# Substitutions in a minibinder against thiamine-phosphate pyrophosphorylase

The target is thiamine-phosphate pyrophosphorylase from Nautiliaceae, an enzyme of thiamine biosynthesis. The sequence used may represent one domain of the protein.

Target sequence: MLSYFITSSDYPIQQTFKAIKTYKPDFVCYRNKKYFNLNEIIEFAKFAKKYSKIFINYDDLKDEKLLKYFDGIHFPTSKMDLAKKYHGKIKIASTHSIKEVKKAKNLGFDYITFSPVFNSKGRDGLGIEKLNEICEIFPNTIALGGIISEKEIKEIEKSKAIGFGSIRYFLRINNEK

The starting design is a helical minibinder of 76 residues: SERERKSLEKADDLADRYIEAAMRGEPFSEDAFLAEAQRQGILDDDASLMLLYVKSKLQQLRDEALGVTPEERARQ

Backbone model:
């Protein structure tokens, strides 16, 4: 099953590096959204490429020359139409509904995330049954939202999703102490 | 292409060498960096990106020596 680590500026970059080295996720996405740091992005890419295919969140791609360091781009739902400008890169779209999944399919995305599958940040999860419906429309679906432990991962393993994505699941190594 | 991949790898290696030299107290020269990049056949775009990276890294190291945190620097 594909594992997708999505980073957060709420954690020091060294904790992110420790998580990548420990879990060796198949995919990792640099996602900050709060500030632009050229040095941090390049150091992230140079470290993470040893373990994973590496992605950058579209809103963090402030200088297109940085794309040379990344295997692909993860587009937020509102930016899916901009993906056509980028060739030769793996493209992931964030989706939250059947309508958005159909849009991503029509735009030719390589992968989607579908969220929230489980309860997360005060939102009710859409559930495994809905996730399976999405996977029938878009086979390369990565489950996202409320995945914080092996319990959620075991449920996704029984679904039609190709994998799971999380922020906190991979960073829990810092909280276990 | 293979040439493009090798160019970026060479640029990364060159950047690391210049950062290490600066950490030993050697002055950083943009002209020397770009001249070496050209001599190694590094593509202009890769050399320009790595020059910015070296400058950003050296500024980060100076800030750390002065006790400036990443959060304080981001607010500036």
């Amino acid at each position: 099953m594909l594992s997708y680590f999505i980073t957060s500026s709420d954690y020091p970059i060294q904790q992110t590096f420790k998580a990548i080295k420990t879990y060796k996720p198949d995919f990792v996405c640099y996602r900050n959204k709060k500030y632009f740091n050229l040095n941090e992005i390049i150091e992230f890419a140079k470290f993470a490429k040893k373990y994973s295919k590496i992605f950058i969140n579209y809103d963090d791609l402030k200088d297109e020359k940085l794309l040379k360091y990344f295997d692909g781009i993860h587009f937020p739902t509102s930016k899916m139409d901009l993906a056509k400008k980028y060739h030769g890169k793996i493209k992931i779209a964030s989706t939250h509904s059947i309508k958005e999944v159909k849009k991503a399919k029509n735009l030719g995305f390589d992968y989607i995330t579908f969220s929230p599958v489980f309860n997360s940040k005060g939102r009710d999860g859409l559930g495994i049954e809905k996730l399976n419906e999405i996977c029938e429309i878009f086979p390369n679906t990565i489950a996202l939202g409320g995945i914080i432990s092996e319990k959620e991962i075991k449920e996704i393993e029984k679904s039609k999703a190709i994998g799971f994505g999380s922020i906190r699941y991979f960073l829990r190594i810092n909280n276990e102490k | 292409s293979e040439r493009e991949r090798k160019s970026l790898e060479k640029a990364d290696d060159l950047a690391d060498r210049y950062i290490e030299a600066a950490m030993r107290g050697e002055p950083f020269s943009e002209d020397a960096f770009l001249a070496e990049a050209q001599r190694q056949g590094i593509l202009d775009d890769d050399a320009s990106l790595m020059l910015l990276y070296v400058k950003s890294k050296l500024q980060q190291l100076r800030d750390e020596a002065l006790g400036v945190t990443p959060e304080e620097r981001a607010r500036q």

The target site comprises the helical residues Leu38, Asn39, Ile42, Glu43, Lys46, Lys65, Leu66, Lys68 and Tyr69, together with the loop residues Lys34, Tyr35, Asn37 and Asp63. All structures and binding outcomes described here are computed, and none has been measured. Each design carries one substitution in the binder and is compared with the parent sequence, the best design up to that point.

## D16R

D16R reverses a charge on binder helix 1. The starting design has no reliable pose, so no contacts can be assigned to Asp16. If D16R is made, binding to the target is likely to be better. Arg16 forms no persistent contact with the target, so the gain may be indirect, perhaps through the helix's own stability or charge balance. D16R enters the parent sequence.

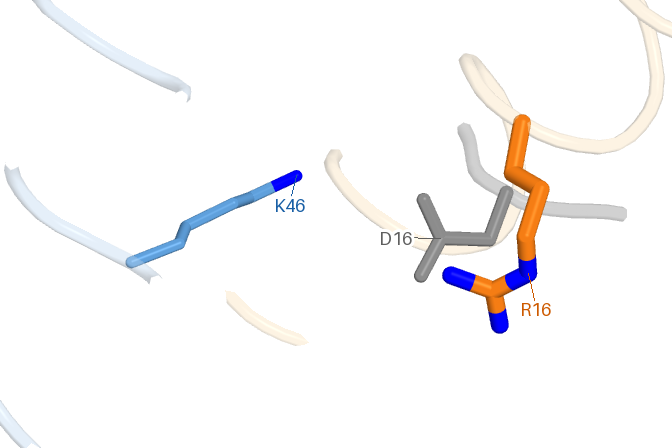
D16R near target Lys46, with the old side chain in gray, the new one in orange and target residues in blue. Here and below, any dashes link polar atoms that lie close in one sampled model; the text follows the consensus of the predictions, so the two can differ.

## D12N

Asp12, on binder helix 1, lies against target Lys46, forms a salt bridge with it and hydrogen-bonds to target Tyr69. After D12N, the modelled interface is plausibly much less stable, and the binder cannot be placed with confidence. Asparagine keeps the size of aspartate but lacks its charge, which suggests that an acid is needed beside Lys46. Asp12 stays in the parent sequence.

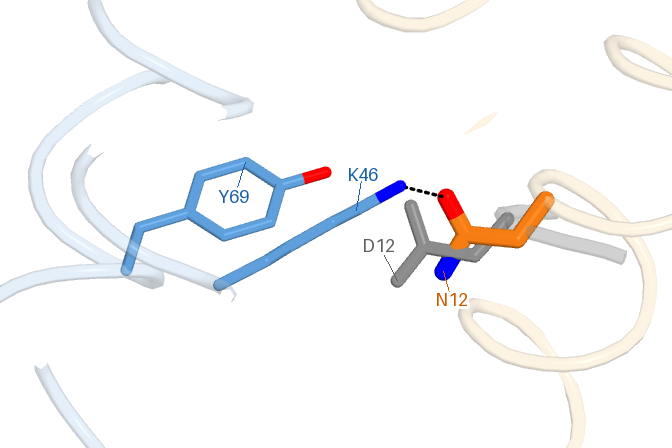
D12N with target Lys46 and Tyr69.

## D12E

D12E lengthens by one methylene the acid that contacts target Lys46 and Tyr69. Predicted binding under D12E is improved. Glu12 keeps the hydrogen bond to Tyr69 and now packs against it, although the Lys46 salt bridge is not seen in this model. Binder Ser56 also comes to rest on target Asn39. The longer reach may let the helix sit more comfortably while retaining its negative charge. D12E is carried forward.

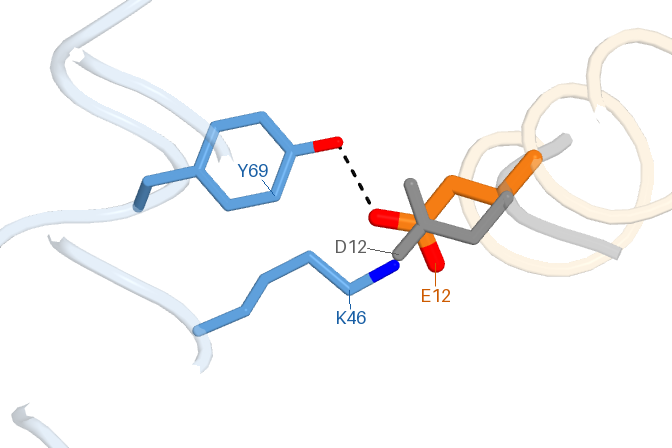
D12E with target Lys46 and Tyr69.

## L8Y

Leu8, a turn earlier on binder helix 1, packs against target Lys68 and Tyr69. The sequence containing L8Y is predicted to bind far more loosely. No dependable pose emerges, so the cause is uncertain, but a rigid phenol ring may not fit the space that leucine occupies. Leu8 is retained.

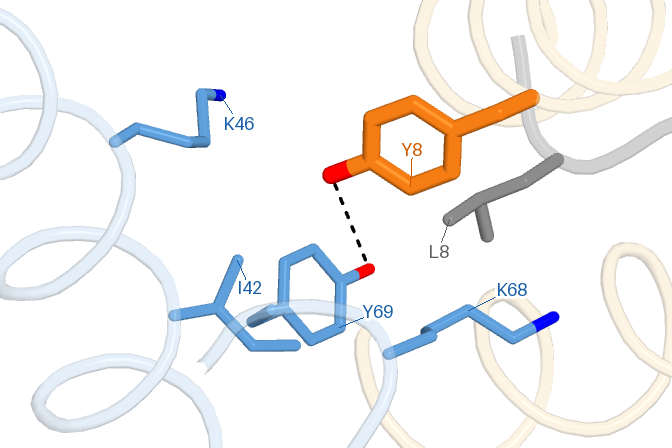
L8Y with target Ile42, Lys46, Lys68 and Tyr69.

## Q60T

Gln60, on binder helix 3, hydrogen-bonds to target Asn39. With Q60T, binding is expected to be better. Thr60 bonds to both Asn37 and Asn39 of the target. Its hydroxyl can donate and accept hydrogen bonds, and on a short side chain it probably meets these amides with little loss of freedom. Q60T joins D12E and D16R in the parent sequence, whose model also shows binder Glu12 in a salt bridge with target Lys46.

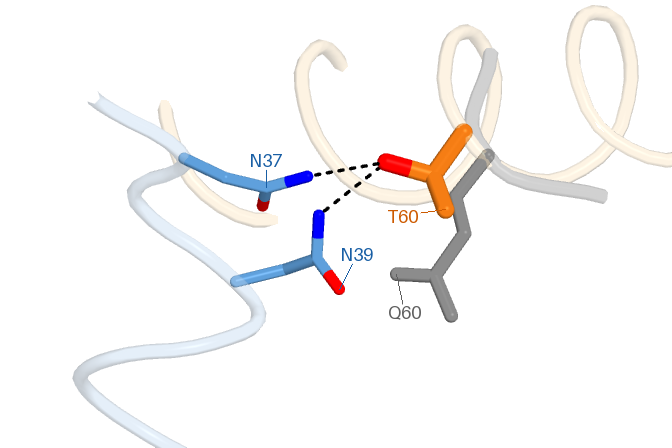
Q60T with target Asn37 and Asn39.

## K57L

Lys57, on binder helix 3, rests on target Asn39 and forms a salt bridge with target Glu43. The computed interface after K57L is plausibly far less stable. Leu57 still touches Asn39 but cannot pair with Glu43, and the bridge from binder Glu12 to target Lys46 also disappears. Nonpolar packing seems unable to replace the charge. The substitution is discarded.

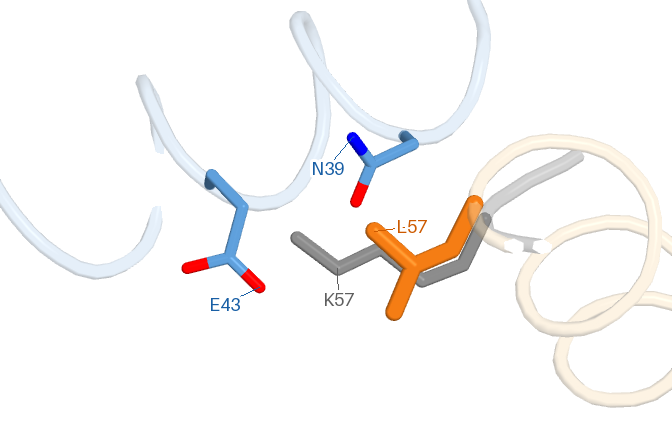
K57L with target Asn39 and Glu43.

## P70E

Pro70, on binder helix 4, packs against the target's loop residue Tyr35. Binding under P70E is predicted to be greatly impaired. Glu70 still touches Tyr35 and adds packing and a hydrogen bond with target Asn37, while binder Ser56 loses its backbone hydrogen bond to target Asn39. The local contacts alone do not explain the decline, though proline's rigidity may help to position this helix. Pro70 is kept.

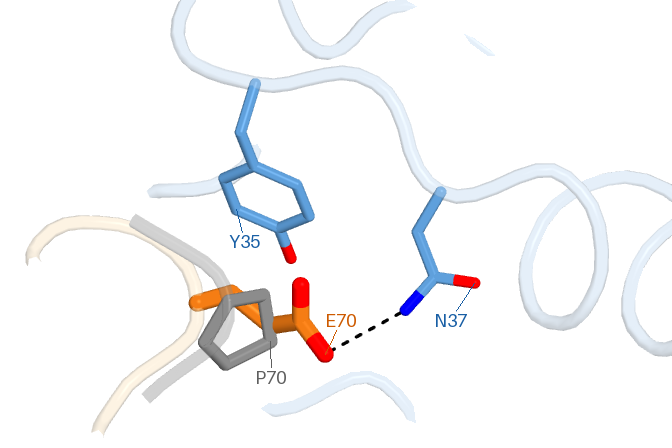
P70E with target Tyr35 and Asn37.

## T60R

T60R places a long, cationic side chain where binder Thr60 hydrogen-bonds to target Asn37 and Asn39. The resulting sequence is predicted to bind more loosely. Arg60 packs on and bonds to Asn37 but no longer bonds to Asn39. Binder Tyr53 gains a backbone hydrogen bond to Asn39 yet stops packing on target Glu43, and binder Ser56 loses bonds to both asparagines. Arginine, like the original glutamine, may be too long to engage the two amides together. Thr60 remains.

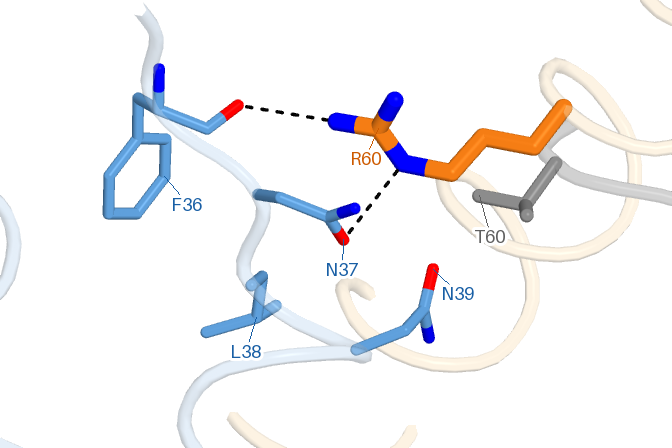
T60R with target Phe36, Asn37, Leu38 and Asn39.

## L49F

Leu49, on binder helix 3, sits in a largely nonpolar patch formed by target Leu38, Ile42, Lys65 and Tyr69. If L49F is made, binding is likely to be much poorer. Phe49 retains these partners and also reaches target Asp63 and Leu66. However, binder Met50 leaves Tyr69, binder Tyr53 stops packing on target Glu43, and the bridge from binder Glu12 to target Lys46 breaks. The larger ring probably props the surfaces apart at its neighbours' expense. Leu49 is retained.

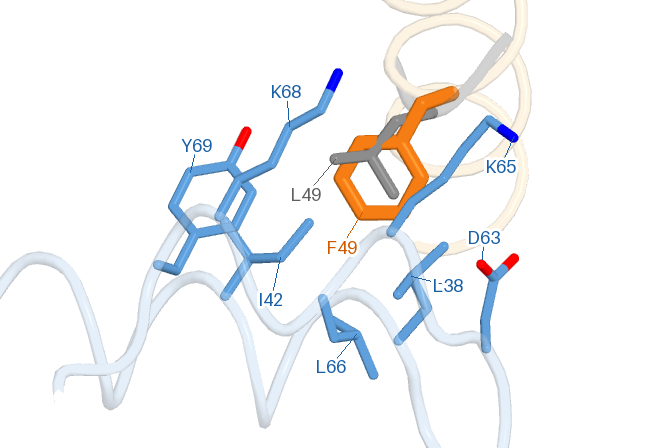
L49F with target Leu38, Ile42, Asp63, Lys65, Leu66, Lys68 and Tyr69.

## L8F

In the current parent sequence, binder Leu8 packs on target Tyr69. The modelled interface after L8F is plausibly less stable. Phe8 touches target Lys68 as well as Tyr69, but helix 3 loosens: binder Leu49 leaves target Ile42, Tyr53 loses its packing on target Glu43, and Ser56 its backbone bond to target Asn39. Both aromatic replacements thus appear too bulky, with tyrosine's hydroxyl perhaps adding to the misfit. L8F is not adopted.

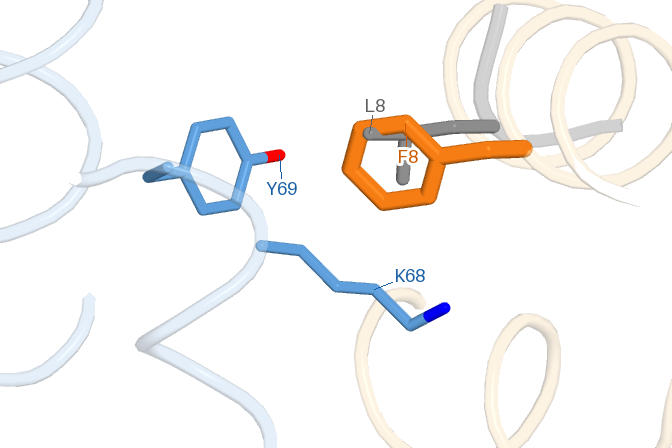
L8F with target Lys68 and Tyr69.

## D45N

Asp45, on binder helix 3, lies against target Lys65. Under D45N, predicted binding is impaired. Asn45 keeps that contact, but further along the helix Ser56 and Thr60 lose hydrogen bonds to target Asn39. Although Asp45 forms no salt bridge, its charge may provide a general attraction to this lysine-bearing part of the target. The parent sequence keeps Asp45.

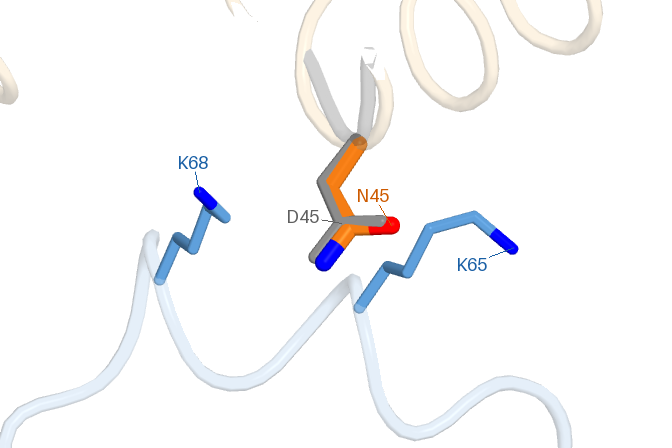
D45N with target Lys65 and Lys68.

## K57Y

K57Y introduces an aromatic ring in place of the binder lysine that touches target Asn39 and pairs with target Glu43. This sequence is expected to bind much more loosely. Tyr57 packs on Asn39 without the salt bridge. Binder Tyr53 gains a hydrogen bond to Asn39, but binder Ser56 loses bonds to that residue, and binder Glu12 loses its bridge to target Lys46. As with leucine, the missing charge is the likely cause. Lys57 stays.

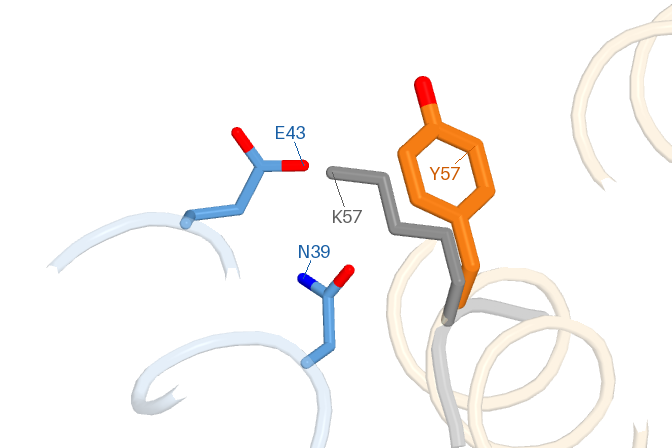
K57Y with target Asn39 and Glu43.

## K57A

K57A trims the same lysine, the partner of target Asn39 and Glu43, to a methyl group. With this substitution, binding is likely to be poorer. Ala57 still touches Asn39, and the wider gains and losses match those of K57Y. The decline is smaller than with leucine or tyrosine, suggesting that losing the charge is costly and that uncharged bulk adds a further penalty. The parent sequence is unchanged.

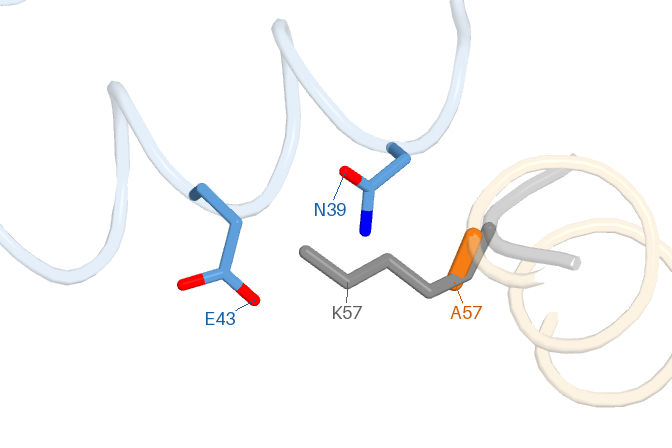
K57A with target Asn39 and Glu43.

## S56Y

Ser56, on binder helix 3, hydrogen-bonds to target Asn37 and Asn39, with backbone groups on both sides taking part in the bonds to Asn39. After S56Y, the predicted interface is plausibly far less stable. Tyr56 gives up these bonds and packs on target Phe36 and Leu38. Binder Tyr53 and Lys57 gain backbone bonds to Asn39, but Leu49, Met50 and Tyr53 lose their packing on target Ile42, Tyr69 and Glu43, respectively. The helix probably needs a small residue here to approach closely. Ser56 is kept.

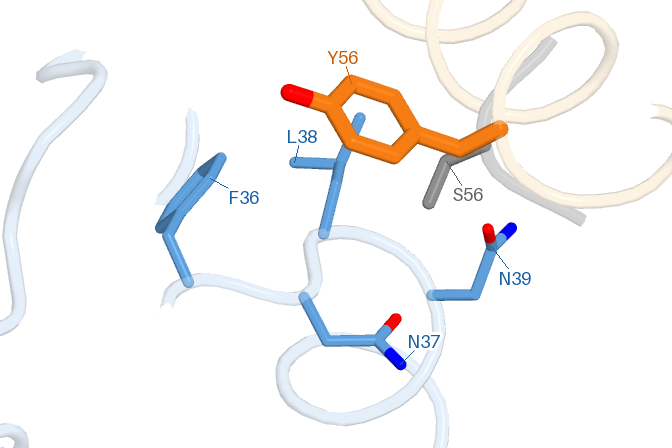
S56Y with target Phe36, Asn37, Leu38 and Asn39.

## E12D

Binder Glu12 forms a salt bridge with target Lys46 and both packs on and hydrogen-bonds to target Tyr69. E12D restores the starting residue, now alongside Thr60. Computed binding under E12D is severely impaired. Asp12 keeps the bridge and the hydrogen bond but packs on Lys46 instead of Tyr69. On helix 3, Ser56 loses bonds to target Asn39, and Thr60 its bond to target Asn37. The shorter acid may reach its partners only by shifting the binder, in keeping with the earlier preference for glutamate. Glu12 remains.

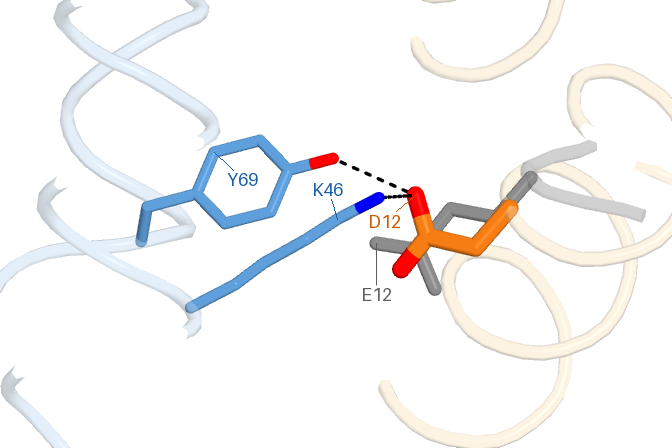
E12D with target Lys46 and Tyr69.

## Y53L

Tyr53, on binder helix 3, spreads across target Leu38, Asn39, Ile42 and Glu43 and hydrogen-bonds to Glu43. The sequence containing Y53L is predicted to bind far more loosely. Leu53 reaches only Asn39. Binder Leu49 and Met50 lose contact with target Ile42 and Tyr69, respectively, and binder Ser56 loses its bond to target Asn37. Leucine apparently supplies neither the broad surface nor the polar tip this position requires. Tyr53 is retained.

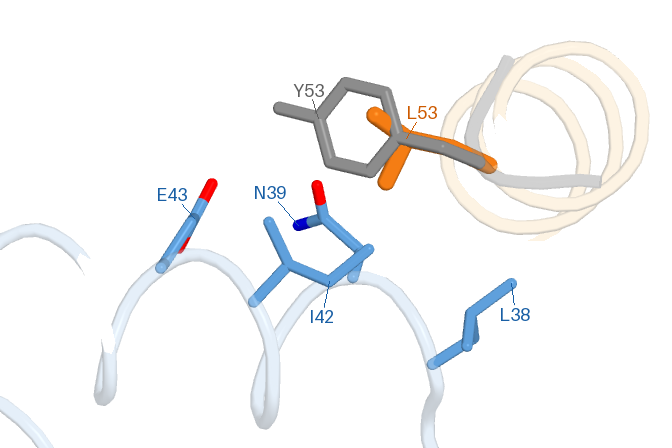
Y53L with target Leu38, Asn39, Ile42 and Glu43.

## K57P

K57P puts proline into binder helix 3, where Lys57 contacts target Asn39 and Glu43. If K57P is made, binding is likely to be far poorer. The prediction no longer settles on a reliable pose. Besides removing the charge, proline lacks a backbone amide hydrogen and probably distorts the helix that carries much of the interface. The substitution is discarded.

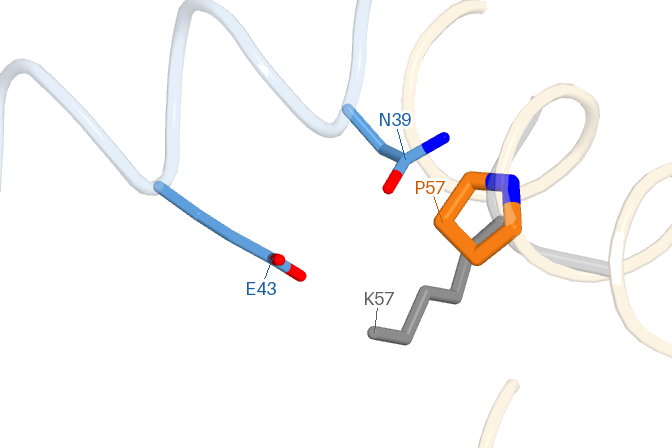
K57P laid onto the earlier design's pose, with target Asn39 and Glu43.

## A74I

Ala74, on binder helix 4, packs against target Tyr35. The modelled interface after A74I is plausibly much less stable. Despite its greater size, Ile74 holds no lasting contact with the target. Its branched side chain may prevent the close approach to Tyr35 that a methyl group allows. Ala74 is kept.

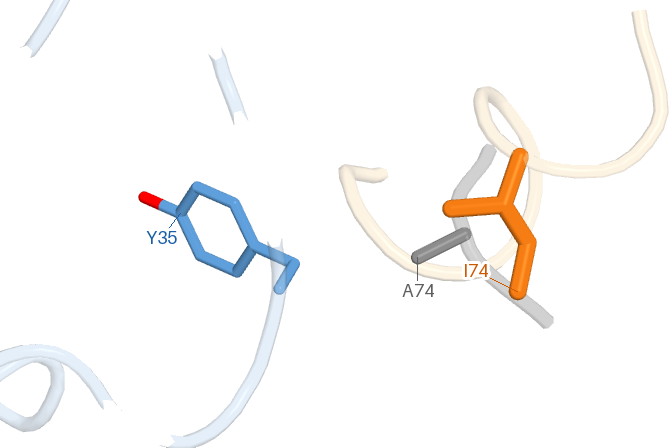
A74I with target Tyr35.

## The resulting design and the requirements of the target

The best design overall combines D16R, D12E and Q60T. It has a confidently modelled interface and is predicted to bind far better than the starting design.

Final sequence: SERERKSLEKAEDLARRYIEAAMRGEPFSEDAFLAEAQRQGILDDDASLMLLYVKSKLQTLRDEALGVTPEERARQ

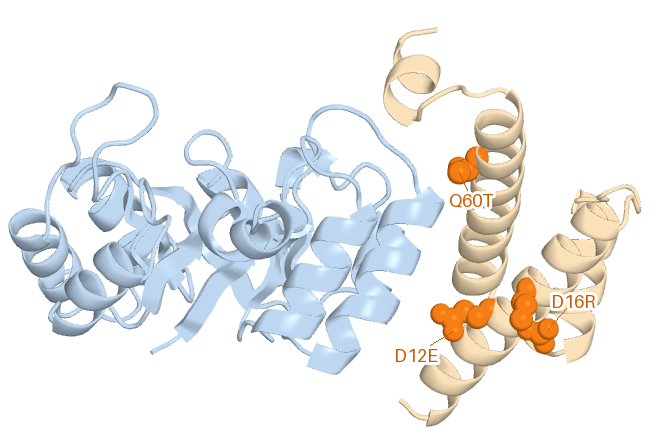
The whole final complex, with the target in pale blue, the binder in pale orange and side chains that differ from the start as orange spheres.

The predictions favor an interface carried mainly by binder helix 3. Position 49 is best served by leucine in the patch around target Leu38, Ile42 and Tyr69, and position 53 by tyrosine, which covers that patch's edge and bonds to target Glu43. Small hydroxyl residues at 56 and 60 suit target Asn37 and Asn39. Lysine is preferred at 57, opposite Glu43, and aspartate at 45, beside target Lys65. Binder Met50 on Tyr69 and the salt bridge from binder Asp46 to target Lys68 also appear in the model, although neither position was varied.

On helix 1, the predictions favor leucine at 8 against target Tyr69 and glutamate at 12, which reaches both Tyr69 and Lys46. Arginine is preferred to aspartate at 16 without a steady contact to explain it. On helix 4, the compact Pro70 and Ala74 suit target Tyr35.

The models argue against removing charge at 12, 45 or 57, shortening 12 or 53, placing proline at 57, and enlarging 8, 49, 56, 60, 70 or 74. Larger residues often gain local contacts while others are lost elsewhere, so the predictions favor side chains that leave the whole interface seated.